# Swapping antibody residues against a Minwuia HPt domain-containing protein

The target is an HPt domain-containing protein from Minwuia, possibly just one domain of it: MTEHFDAAAFGALRQTLGDQMVEMLLGKYLVQMEEKIGLLRQGVEARDMAQVRQQAHDLTSSSGSVGLGAMRDKASECEFAVKEGREDAALERARELIALAPETAAAIREAFPGLP

The starting antibody Fv, with its heavy (HC) and light (LC) chains each numbered sequentially: VH: EVQLQESGPSLVKPSQTLSLTCSVTGDSVTSNYWSWIRKFPGNKLEYMGYITSADYTNYHPSLKSRISITRDTSKNQHYLQLSSVTTEDTATYYCANLLTKYWGEGTLVTVSA VL: DIVLTQSPATLSVTPGDSVSLSCRASQSITFFLHWYQQKSHESPRLLIKYAKRLMSGIPSRFSGSGSGTDFTLSINSVETEDFGMYFCQQLDDFPLTFGGGTKLEIK

In silico complex, binder last:
Amino acid sequence: MTEHFDAAAFGALRQTLGDQMVEMLLGKYLVQMEEKIGLLRQGVEARDMAQVRQQAHDLTSSSGSVGLGAMRDKASECEFAVKEGREDAALERARELIALAPETAAAIREAFPGLP
Amino acid sequence: EVQLQESGPSLVKPSQTLSLTCSVTGDSVTSNYWSWIRKFPGNKLEYMGYITSADYTNYHPSLKSRISITRDTSKNQHYLQLSSVTTEDTATYYCANLLTKYWGEGTLVTVSA
Amino acid sequence: DIVLTQSPATLSVTPGDSVSLSCRASQSITFFLHWYQQKSHESPRLLIKYAKRLMSGIPSRFSGSGSGTDFTLSINSVETEDFGMYFCQQLDDFPLTFGGGTKLEIK
């Protein structure tokens, strides 16, 4: 299990649902993550903190639901920084989250090479 | 290798309940989601529904009032019941896993008086 | 329901020809499309999952392409064993639906 997955949560998910259903859920996650990262990037460029918060919030929830602990944690840090009014910290966390996304996609495809 | 085999009557009278059994054998199934699909005359395929390992079911909306999919894990079997059949239910019935990688051989069921 | 429209309904070819079969979805299904082959008196066989991923044991002359609403199954140099029905299936939203099929037959 790579550092991108919360080993306990992801392992429990696979045991409960089976690998075929988990593969399908991760496929749906990949589509959603790519869309939300695109919107997050636009928010960072515009310094639109409402957009940054919204996408970070959605990524926290979606990443947690499929056991992607690294994405969940980084997204949560970004959302928390926005809520505390720490704009520059939030934008830095958002850039880190954007950089993490392709690494996360690669880890998902390595674990489930049948996904596109 | 997973193998699926349908069994049940090949002829059912209108208004009766069609009952089929799918027997699953093999040693490599990591998910036990079981589906029923039917193929009408003219080659139209319909995904009828599935049952999960937790007995959650999801049925095609057009069949919801008439269909029941159940399972018996001790026998590695799952079952289709379709009530109040008409001649329009004449089809070849297949069991399959959720993602339809594994299919049974299919069984033709004719609904006729 | 997501409607999948397959074309042509019938494709008559000589062994050695290369062919393309079309499947079009009524709305975007991103990459959630499978391709099946069904030969006479056999059950369907999964050829390609998620639009482009060739299943183990399927000859490399089969390939899939497309995303969104337009998908293609290609067979490079048809063999005599390839004749039969080909179906696409979407897995994006329930109810899961199939296309009407393309019959590949010998000319």

All structures and binding outcomes here are computed predictions, and none has been measured.

## Mutant 1: LC T30I

If LC T30I is introduced, binding to the target is predicted to weaken. The original threonine sits in CDR-L1 and rests against V31 on a target helix. Isoleucine keeps the branched shape and trades the hydroxyl for more hydrocarbon, which sounds reasonable next to a valine. However, the mutant cannot be placed reliably on the target, so there are no new contacts to explain the loss. The starting design remains the parent sequence, meaning the best design so far and the one that receives the next swap.

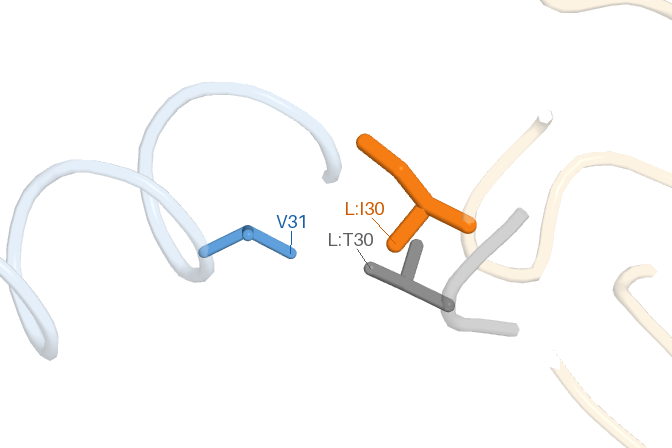
LC T30I beside target V31, with the old side chain in gray, the new one in orange and the target residue in blue. The close-ups each come from a single predicted structure, whose polar contacts are dashed; only those that persist from model to model count as bonds in the text.

## Mutant 2: LC T30Y and LC R53T

The mutant carrying LC T30Y and LC R53T is expected to show stronger binding than the parent sequence. Tyrosine at LC 30 keeps the contact with target V31 and is long enough to add a hydrogen bond to target E35.

In CDR-L2, LC R53 lies against G114 and P116 of the target's C-terminal loop and hydrogen bonds to the backbone of target L115. The shorter threonine engages only target G114, through packing and a bond to its backbone. Nearby, LC K49 loses its own contact with that glycine. Either swap could be responsible for the gain, and both go into the new parent sequence.

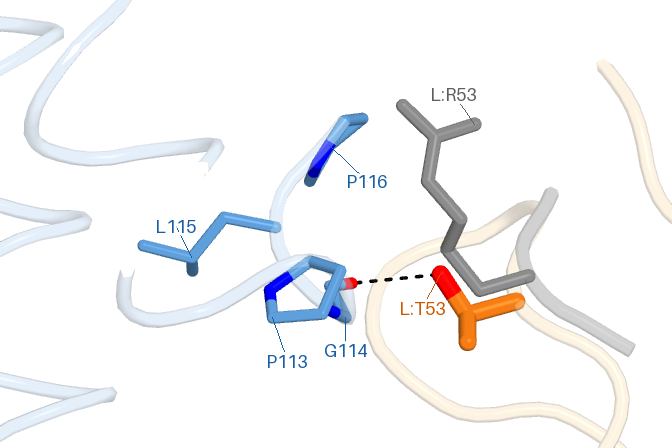
LC R53T beside target P113, G114, L115 and P116.

## Mutant 3: LC K49H

When LC K49H is applied, predicted binding should stay about the same. LC K49 is a framework residue that forms a salt bridge with target E23. Histidine, shorter and mostly neutral, gives that up and leans on target G114.

Elsewhere, HC N97 and HC L98 gain packing against target Q20, and HC L98 adds a backbone hydrogen bond to it, while LC Y30 loses its bond to target E35. These gains and losses may roughly cancel. The parent sequence keeps its lysine.

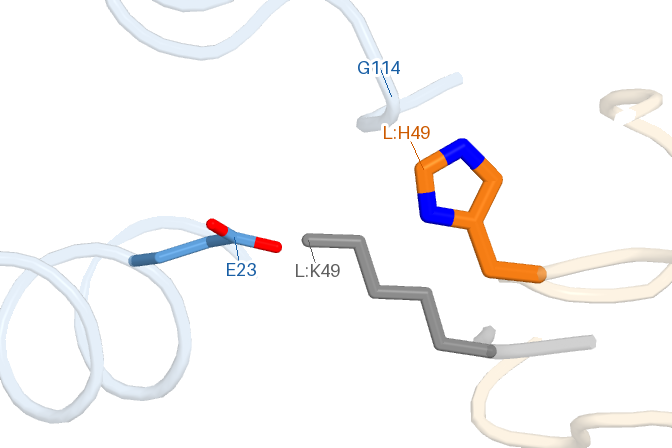
LC K49H with target E23 and G114.

## Mutant 4: LC F31H

The LC F31H mutant, modelled with the target, seems to be a far weaker binder. LC F31, in CDR-L1, touches target G27 and V31 on the helix and also target P116 at the C-terminus. Glycine has no side chain, so it leaves a flat spot on a helix where a ring can lie.

Histidine is also a ring, but a smaller and more polar one that probably suits this nonpolar patch poorly. That is an inference from the old contacts, since the mutant has no dependable bound structure. The swap is dropped.

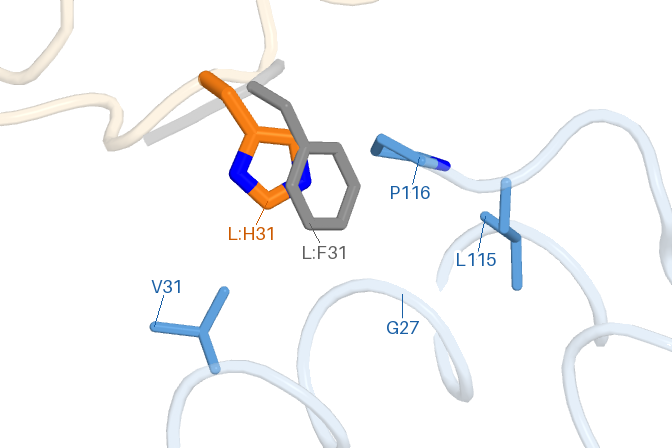
LC F31H among target G27, V31, L115 and P116.

## Mutant 5: LC Y50H

The LC Y50H mutant shows reduced binding in the prediction. In the parent sequence, this CDR-L2 tyrosine hydrogen bonds to target E23 and packs against target E23, M24, L115 and P116. Histidine still touches target E23 and finds a hydrogen bond to the backbone of target G114, but loses the original bond and all three hydrophobic partners. The new polar contact apparently cannot repay that much lost packing, and the tyrosine stays.

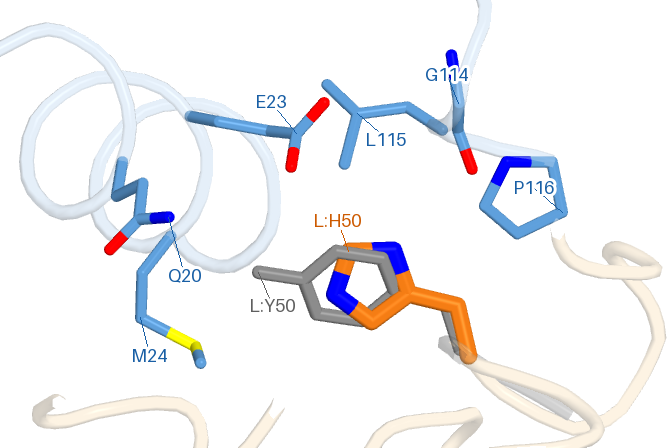
LC Y50H with target Q20, E23, M24, G114, L115 and P116.

## Mutant 6: LC F31T

Next is LC F31T, which the prediction flags as probably much looser than the parent sequence. No trustworthy pose emerges for this mutant. A short, branched, partly polar threonine is unlikely to span target G27, V31 and P116 as the phenyl ring does. Together with the histidine result, this suggests that LC 31 needs a broad nonpolar surface. The phenylalanine is kept.

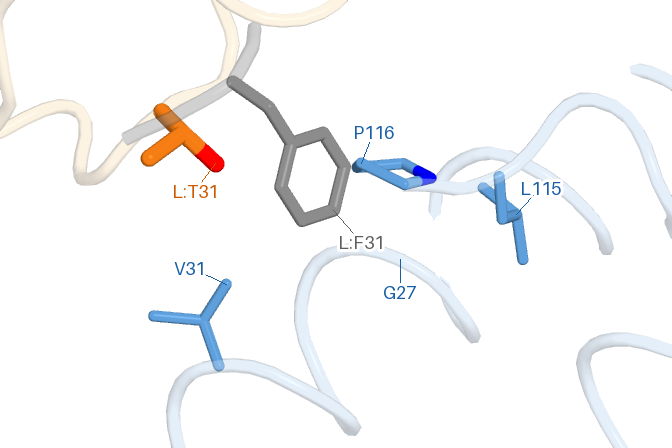
LC F31T near target G27, V31, L115 and P116.

## Mutant 7: LC Y50F

If LC Y50F goes in, binding is predicted to improve. Removing the hydroxyl costs the hydrogen bond to target E23, but the ring still sits against target E23, M24, L115 and P116. HC L98 also picks up a contact with target M21.

Both histidine and phenylalanine lose that hydrogen bond, yet only phenylalanine preserves the hydrophobic packing, so the packing looks like the valuable part. A hydroxyl has to shed water to enter an interface, and its bond here may not cover that cost. LC Y50F joins the parent sequence.

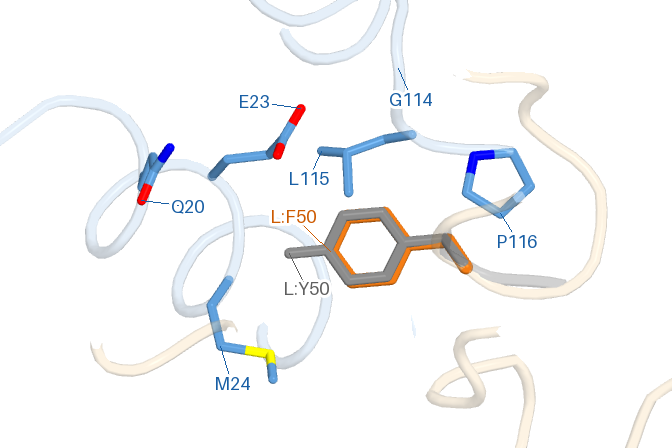
LC Y50F amid target Q20, E23, M24, G114, L115 and P116.

## Mutant 8: LC F31L and LC L91V

The mutant combining LC F31L and LC L91V is expected to bind far more weakly than the parent sequence. Both swaps stay hydrophobic while shrinking the side chain. Leucine lacks the flat face that LC F31 presents to target G27, V31 and P116, and valine has less reach than LC L91, which touches target M24 from CDR-L3.

The modelled complex is too uncertain to read new contacts from. Hydrophobicity alone seems insufficient at one or both sites, but the blame cannot be divided between them. Neither swap is kept.

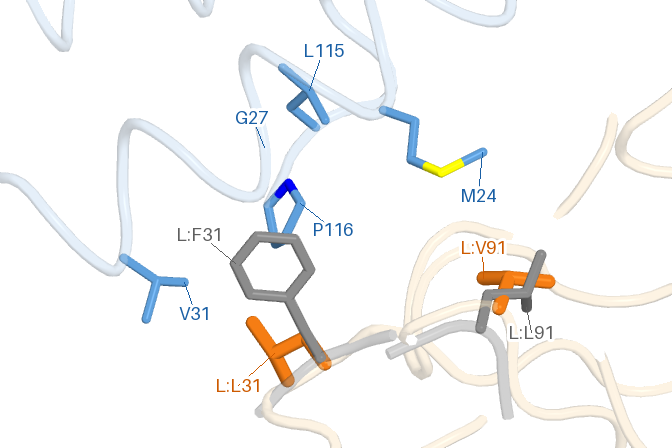
LC F31L and LC L91V with target M24, G27, V31, L115 and P116.

## Mutant 9: LC K49H

When LC K49H is applied to the parent sequence that now carries LC F50, predicted binding should weaken. This time histidine replaces the salt bridge with a hydrogen bond to target E23 and also touches target G114. LC F31 gains contact with target L115, while HC L98 loses target M21.

The same swap is roughly neutral in mutant 3, where extra HC contacts with target Q20 appear. Those gains do not recur here, which may leave the lost charge pair uncompensated. A swap's effect can depend on its neighbours. LC K49 stays.

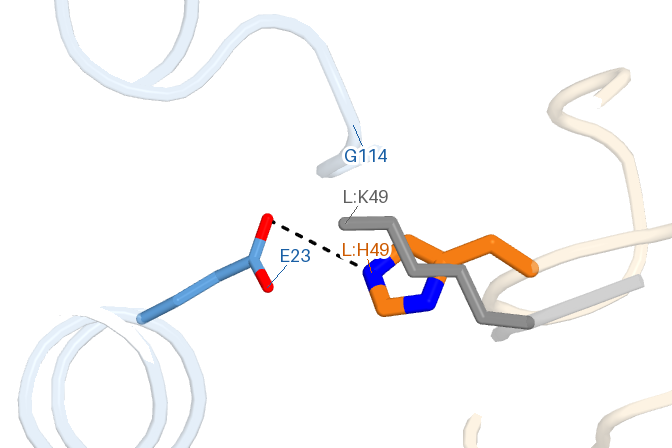
LC K49H alongside target E23 and G114.

## Mutant 10: HC Y33W and LC K49N

Modelled in complex with the target, the mutant with HC Y33W and LC K49N appears to be a weaker binder. In CDR-H1, tryptophan keeps the tyrosine's contact with target M21 and adds a hydrogen bond to the backbone of target L17. The HC L99 backbone gains a bond to target Q20 as well.

Asparagine at LC 49, however, gives up the salt bridge to target E23 and only grazes target G114. That loss could outweigh the new bonds, although this pair cannot tell us what tryptophan does alone. Both swaps are discarded.

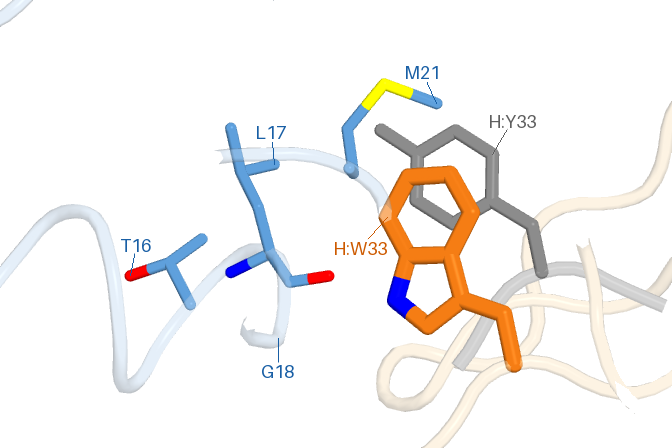
HC Y33W beside target T16, L17, G18 and M21.

## Mutant 11: LC K49G

The LC K49G mutant shows a drop in computed binding. Without a side chain, the position has no salt bridge to target E23 and makes only marginal contact with target G114. HC L99 gains a backbone hydrogen bond to target Q20, but HC L98 comes away from target M21. The missing charge pair is again a plausible cause, and the parent sequence is unchanged.

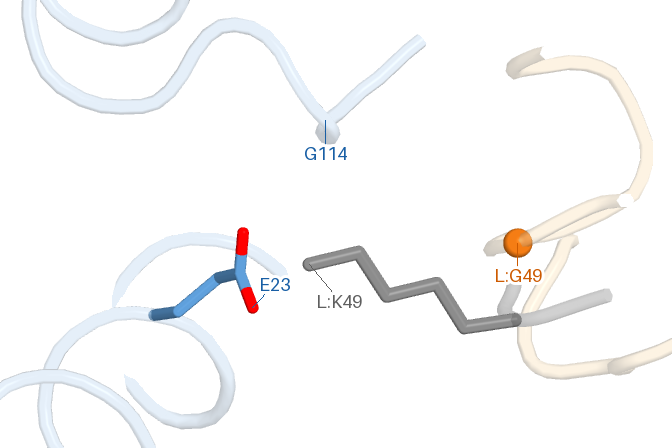
LC K49G near target E23 and G114.

## Mutant 12: LC K49N

LC K49N on its own is flagged by the prediction as probably looser than the parent sequence. Asparagine merely brushes target E23 and G114, and HC L98 loses target M21. New hydrogen bonds run from HC Y33 to the backbone of target L17, and from the backbones of HC L98 and HC L99 to target Q20, but they apparently do not make up for the losses.

This swap is unfavorable by itself, so mutant 10 is no proof against tryptophan at HC 33. The lysine is retained.

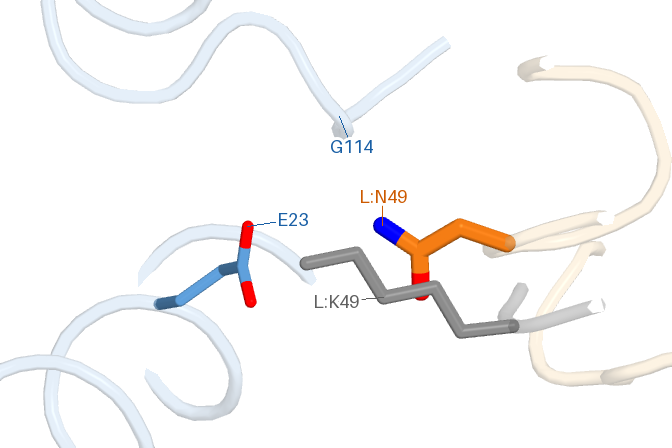
LC K49N with target E23 and G114.

## Mutant 13: HC S31N

If HC S31N is introduced, binding is predicted to stay about the same. Neither serine nor asparagine at this CDR-H1 position makes a consistent contact with the target. Exchanging two small polar residues that do not engage the target would be expected to matter little, even within a CDR. The swap is not carried forward.

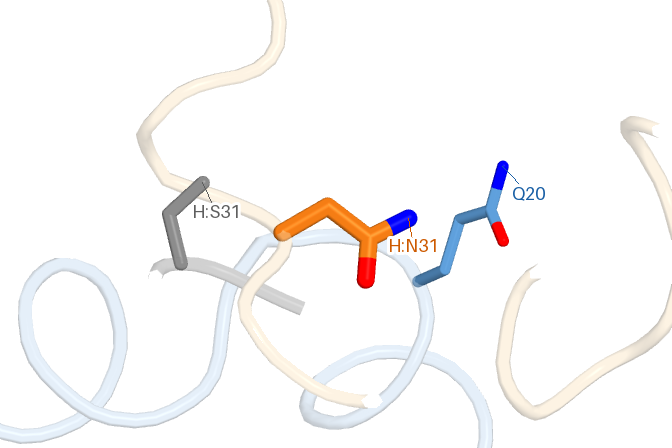
HC S31N shown with target Q20.

## Mutant 14: LC F32D

The LC F32D mutant will presumably bind far more weakly than the parent sequence, going by the prediction. LC F32, in CDR-L1, covers target M24, G27, K28 and V31 along one face of the helix.

Aspartate might look like a partner for target K28, but LC D92 already pairs with that lysine. The swap removes a broad ring and puts a charge by a largely nonpolar surface, which probably accounts for the loss, though no reliable pose is available to check. LC F32 stays.

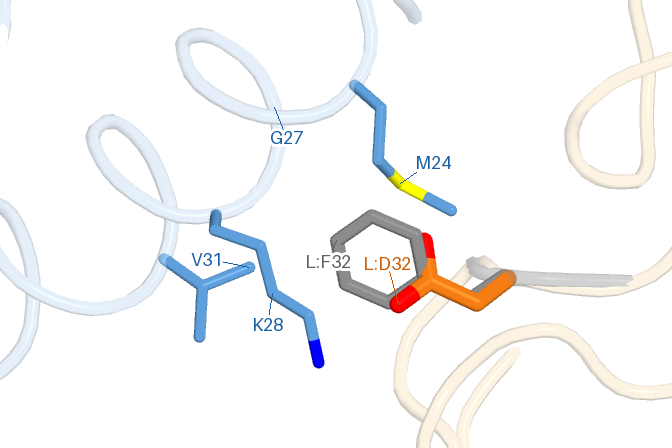
LC F32D, with the mutant laid onto the earlier design's pose, beside target M24, G27, K28 and V31.

## Mutant 15: LC F50I

When LC F50I is applied, the modelled hold on the target should weaken sharply. The phenyl ring reaches both target E23 and M24 on the helix and target L115 and P116 on the terminal loop. With isoleucine, the binder finds no convincing placement. Since isoleucine is amply hydrophobic, the likely problem is shape: a shorter, branched side chain may be unable to bridge the two surfaces. The parent sequence keeps LC F50.

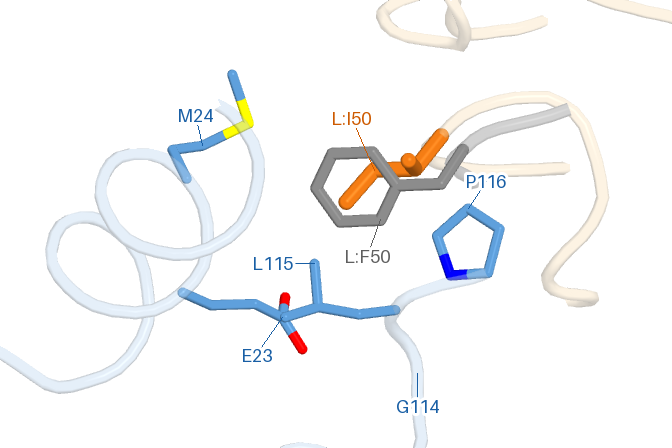
LC F50I among target E23, M24, G114, L115 and P116.

## Mutant 16: LC Y30G

In the modelled complex, LC Y30G looks like a much weaker binder. Glycine loses the tyrosine's packing against target V31 and its hydrogen bond to target E35, with no lasting contact in their place. LC F32 also loses target V31 and HC L98 loses target M21, while LC F31 gains target L115.

Beyond removing direct contacts, a flexible glycine may loosen the loop that holds the neighbouring rings. LC Y30 is kept, although this comparison with glycine does not settle its share of the gain in mutant 2.

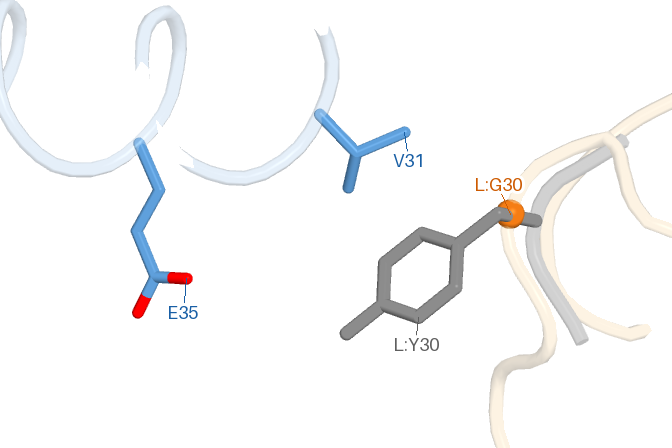
LC Y30G with target V31 and E35.

## Mutant 17: HC L99K

The HC L99K mutant shows greatly reduced predicted binding. From CDR-H3, the leucine nestles against target Q20 and M24. Lysine loses that packing and offers only a backbone hydrogen bond to target Q20, while neighbouring HC L98 shifts from target M21 to Q20. Both leucine contacts with the target's methionines are thus gone, and the new charge finds no acidic partner on the target. Together these probably explain the drop. The swap is rejected.

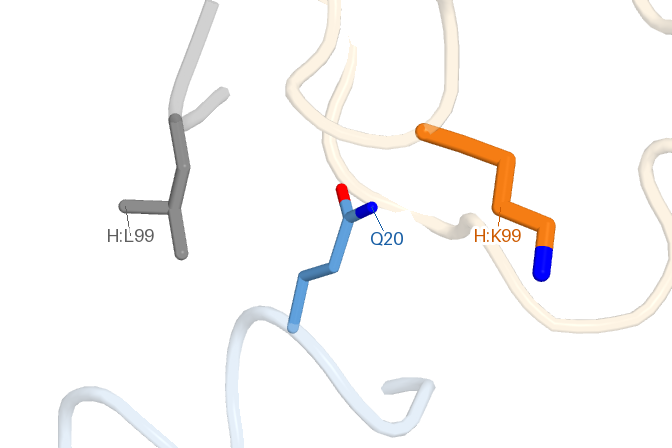
HC L99K near target Q20, with the old binder laid onto the new pose.

## Mutant 18: HC Y33F

For HC Y33F, the prediction points to a probably tighter binder than the parent sequence. The tyrosine's hydrogen bond to the backbone of target L17, present in the starting design, is already absent in the parent sequence, leaving only contact with target M21. Phenylalanine packs against both target L17 and M21, and HC K101 gains a contact with target Q20. Dropping a hydroxyl with no steady target partner may let the ring settle closer to these nonpolar residues. The swap is kept.

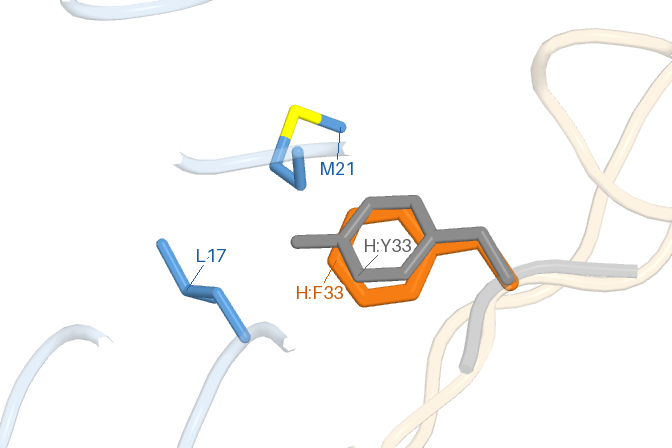
HC Y33F beside target L17 and M21.

## The design with HC Y33F, LC T30Y, LC Y50F and LC R53T

The best design overall carries these four swaps. Its interface is modelled with confidence, and its predicted binding is far better than that of the starting Fv.

Its sequence is: VH: EVQLQESGPSLVKPSQTLSLTCSVTGDSVTSNFWSWIRKFPGNKLEYMGYITSADYTNYHPSLKSRISITRDTSKNQHYLQLSSVTTEDTATYYCANLLTKYWGEGTLVTVSA VL: DIVLTQSPATLSVTPGDSVSLSCRASQSIYFFLHWYQQKSHESPRLLIKFAKTLMSGIPSRFSGSGSGTDFTLSINSVETEDFGMYFCQQLDDFPLTFGGGTKLEIK

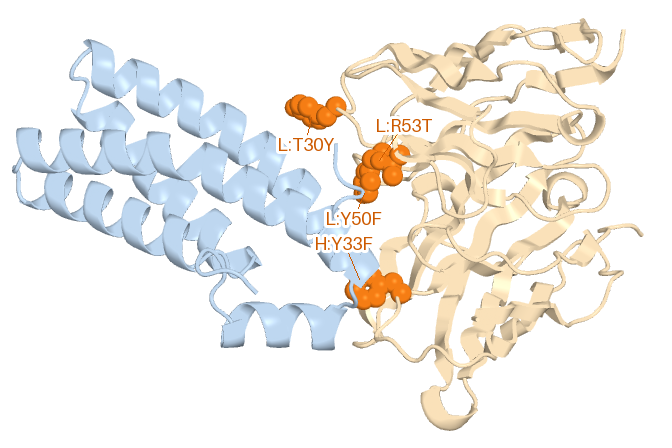
The whole final complex, with the target in pale blue, the binder in pale orange and the side chains that differ from the start as orange spheres.

## What this target wants from a binder

Above all, the predictions favor aromatic LC side chains over the target's helical face from E23 to V31 and its terminal L115 and P116. That means phenylalanine at LC 31, 32 and 50, and tyrosine at LC 30. In the final model LC Y30 still touches target V31 but lacks the bond to target E35, so its packing looks like the more dependable contribution.

On the HC side, they favor nonpolar cover for target L17, M21 and M24, supplied by HC F33, HC L99 and the unvaried HC L98. At both HC 33 and LC 50, phenylalanine is preferred to tyrosine.

Among polar contacts, they favor keeping LC K49 paired with target E23, since no replacement does better than a tie. LC D92 with target K28, HC N97 with target Q20 and LC T53 with target G114 also belong to the final interface, though none is tested alone.

The swaps to avoid, by these predictions, are those that trade the LC rings for smaller, branched or more polar residues, or put aspartate at LC 32 or lysine at HC 99. Several mutants gain hydrogen bonds and still lose predicted affinity, so the modelling favors protecting the nonpolar packing and the salt bridge to target E23 before adding polar contacts.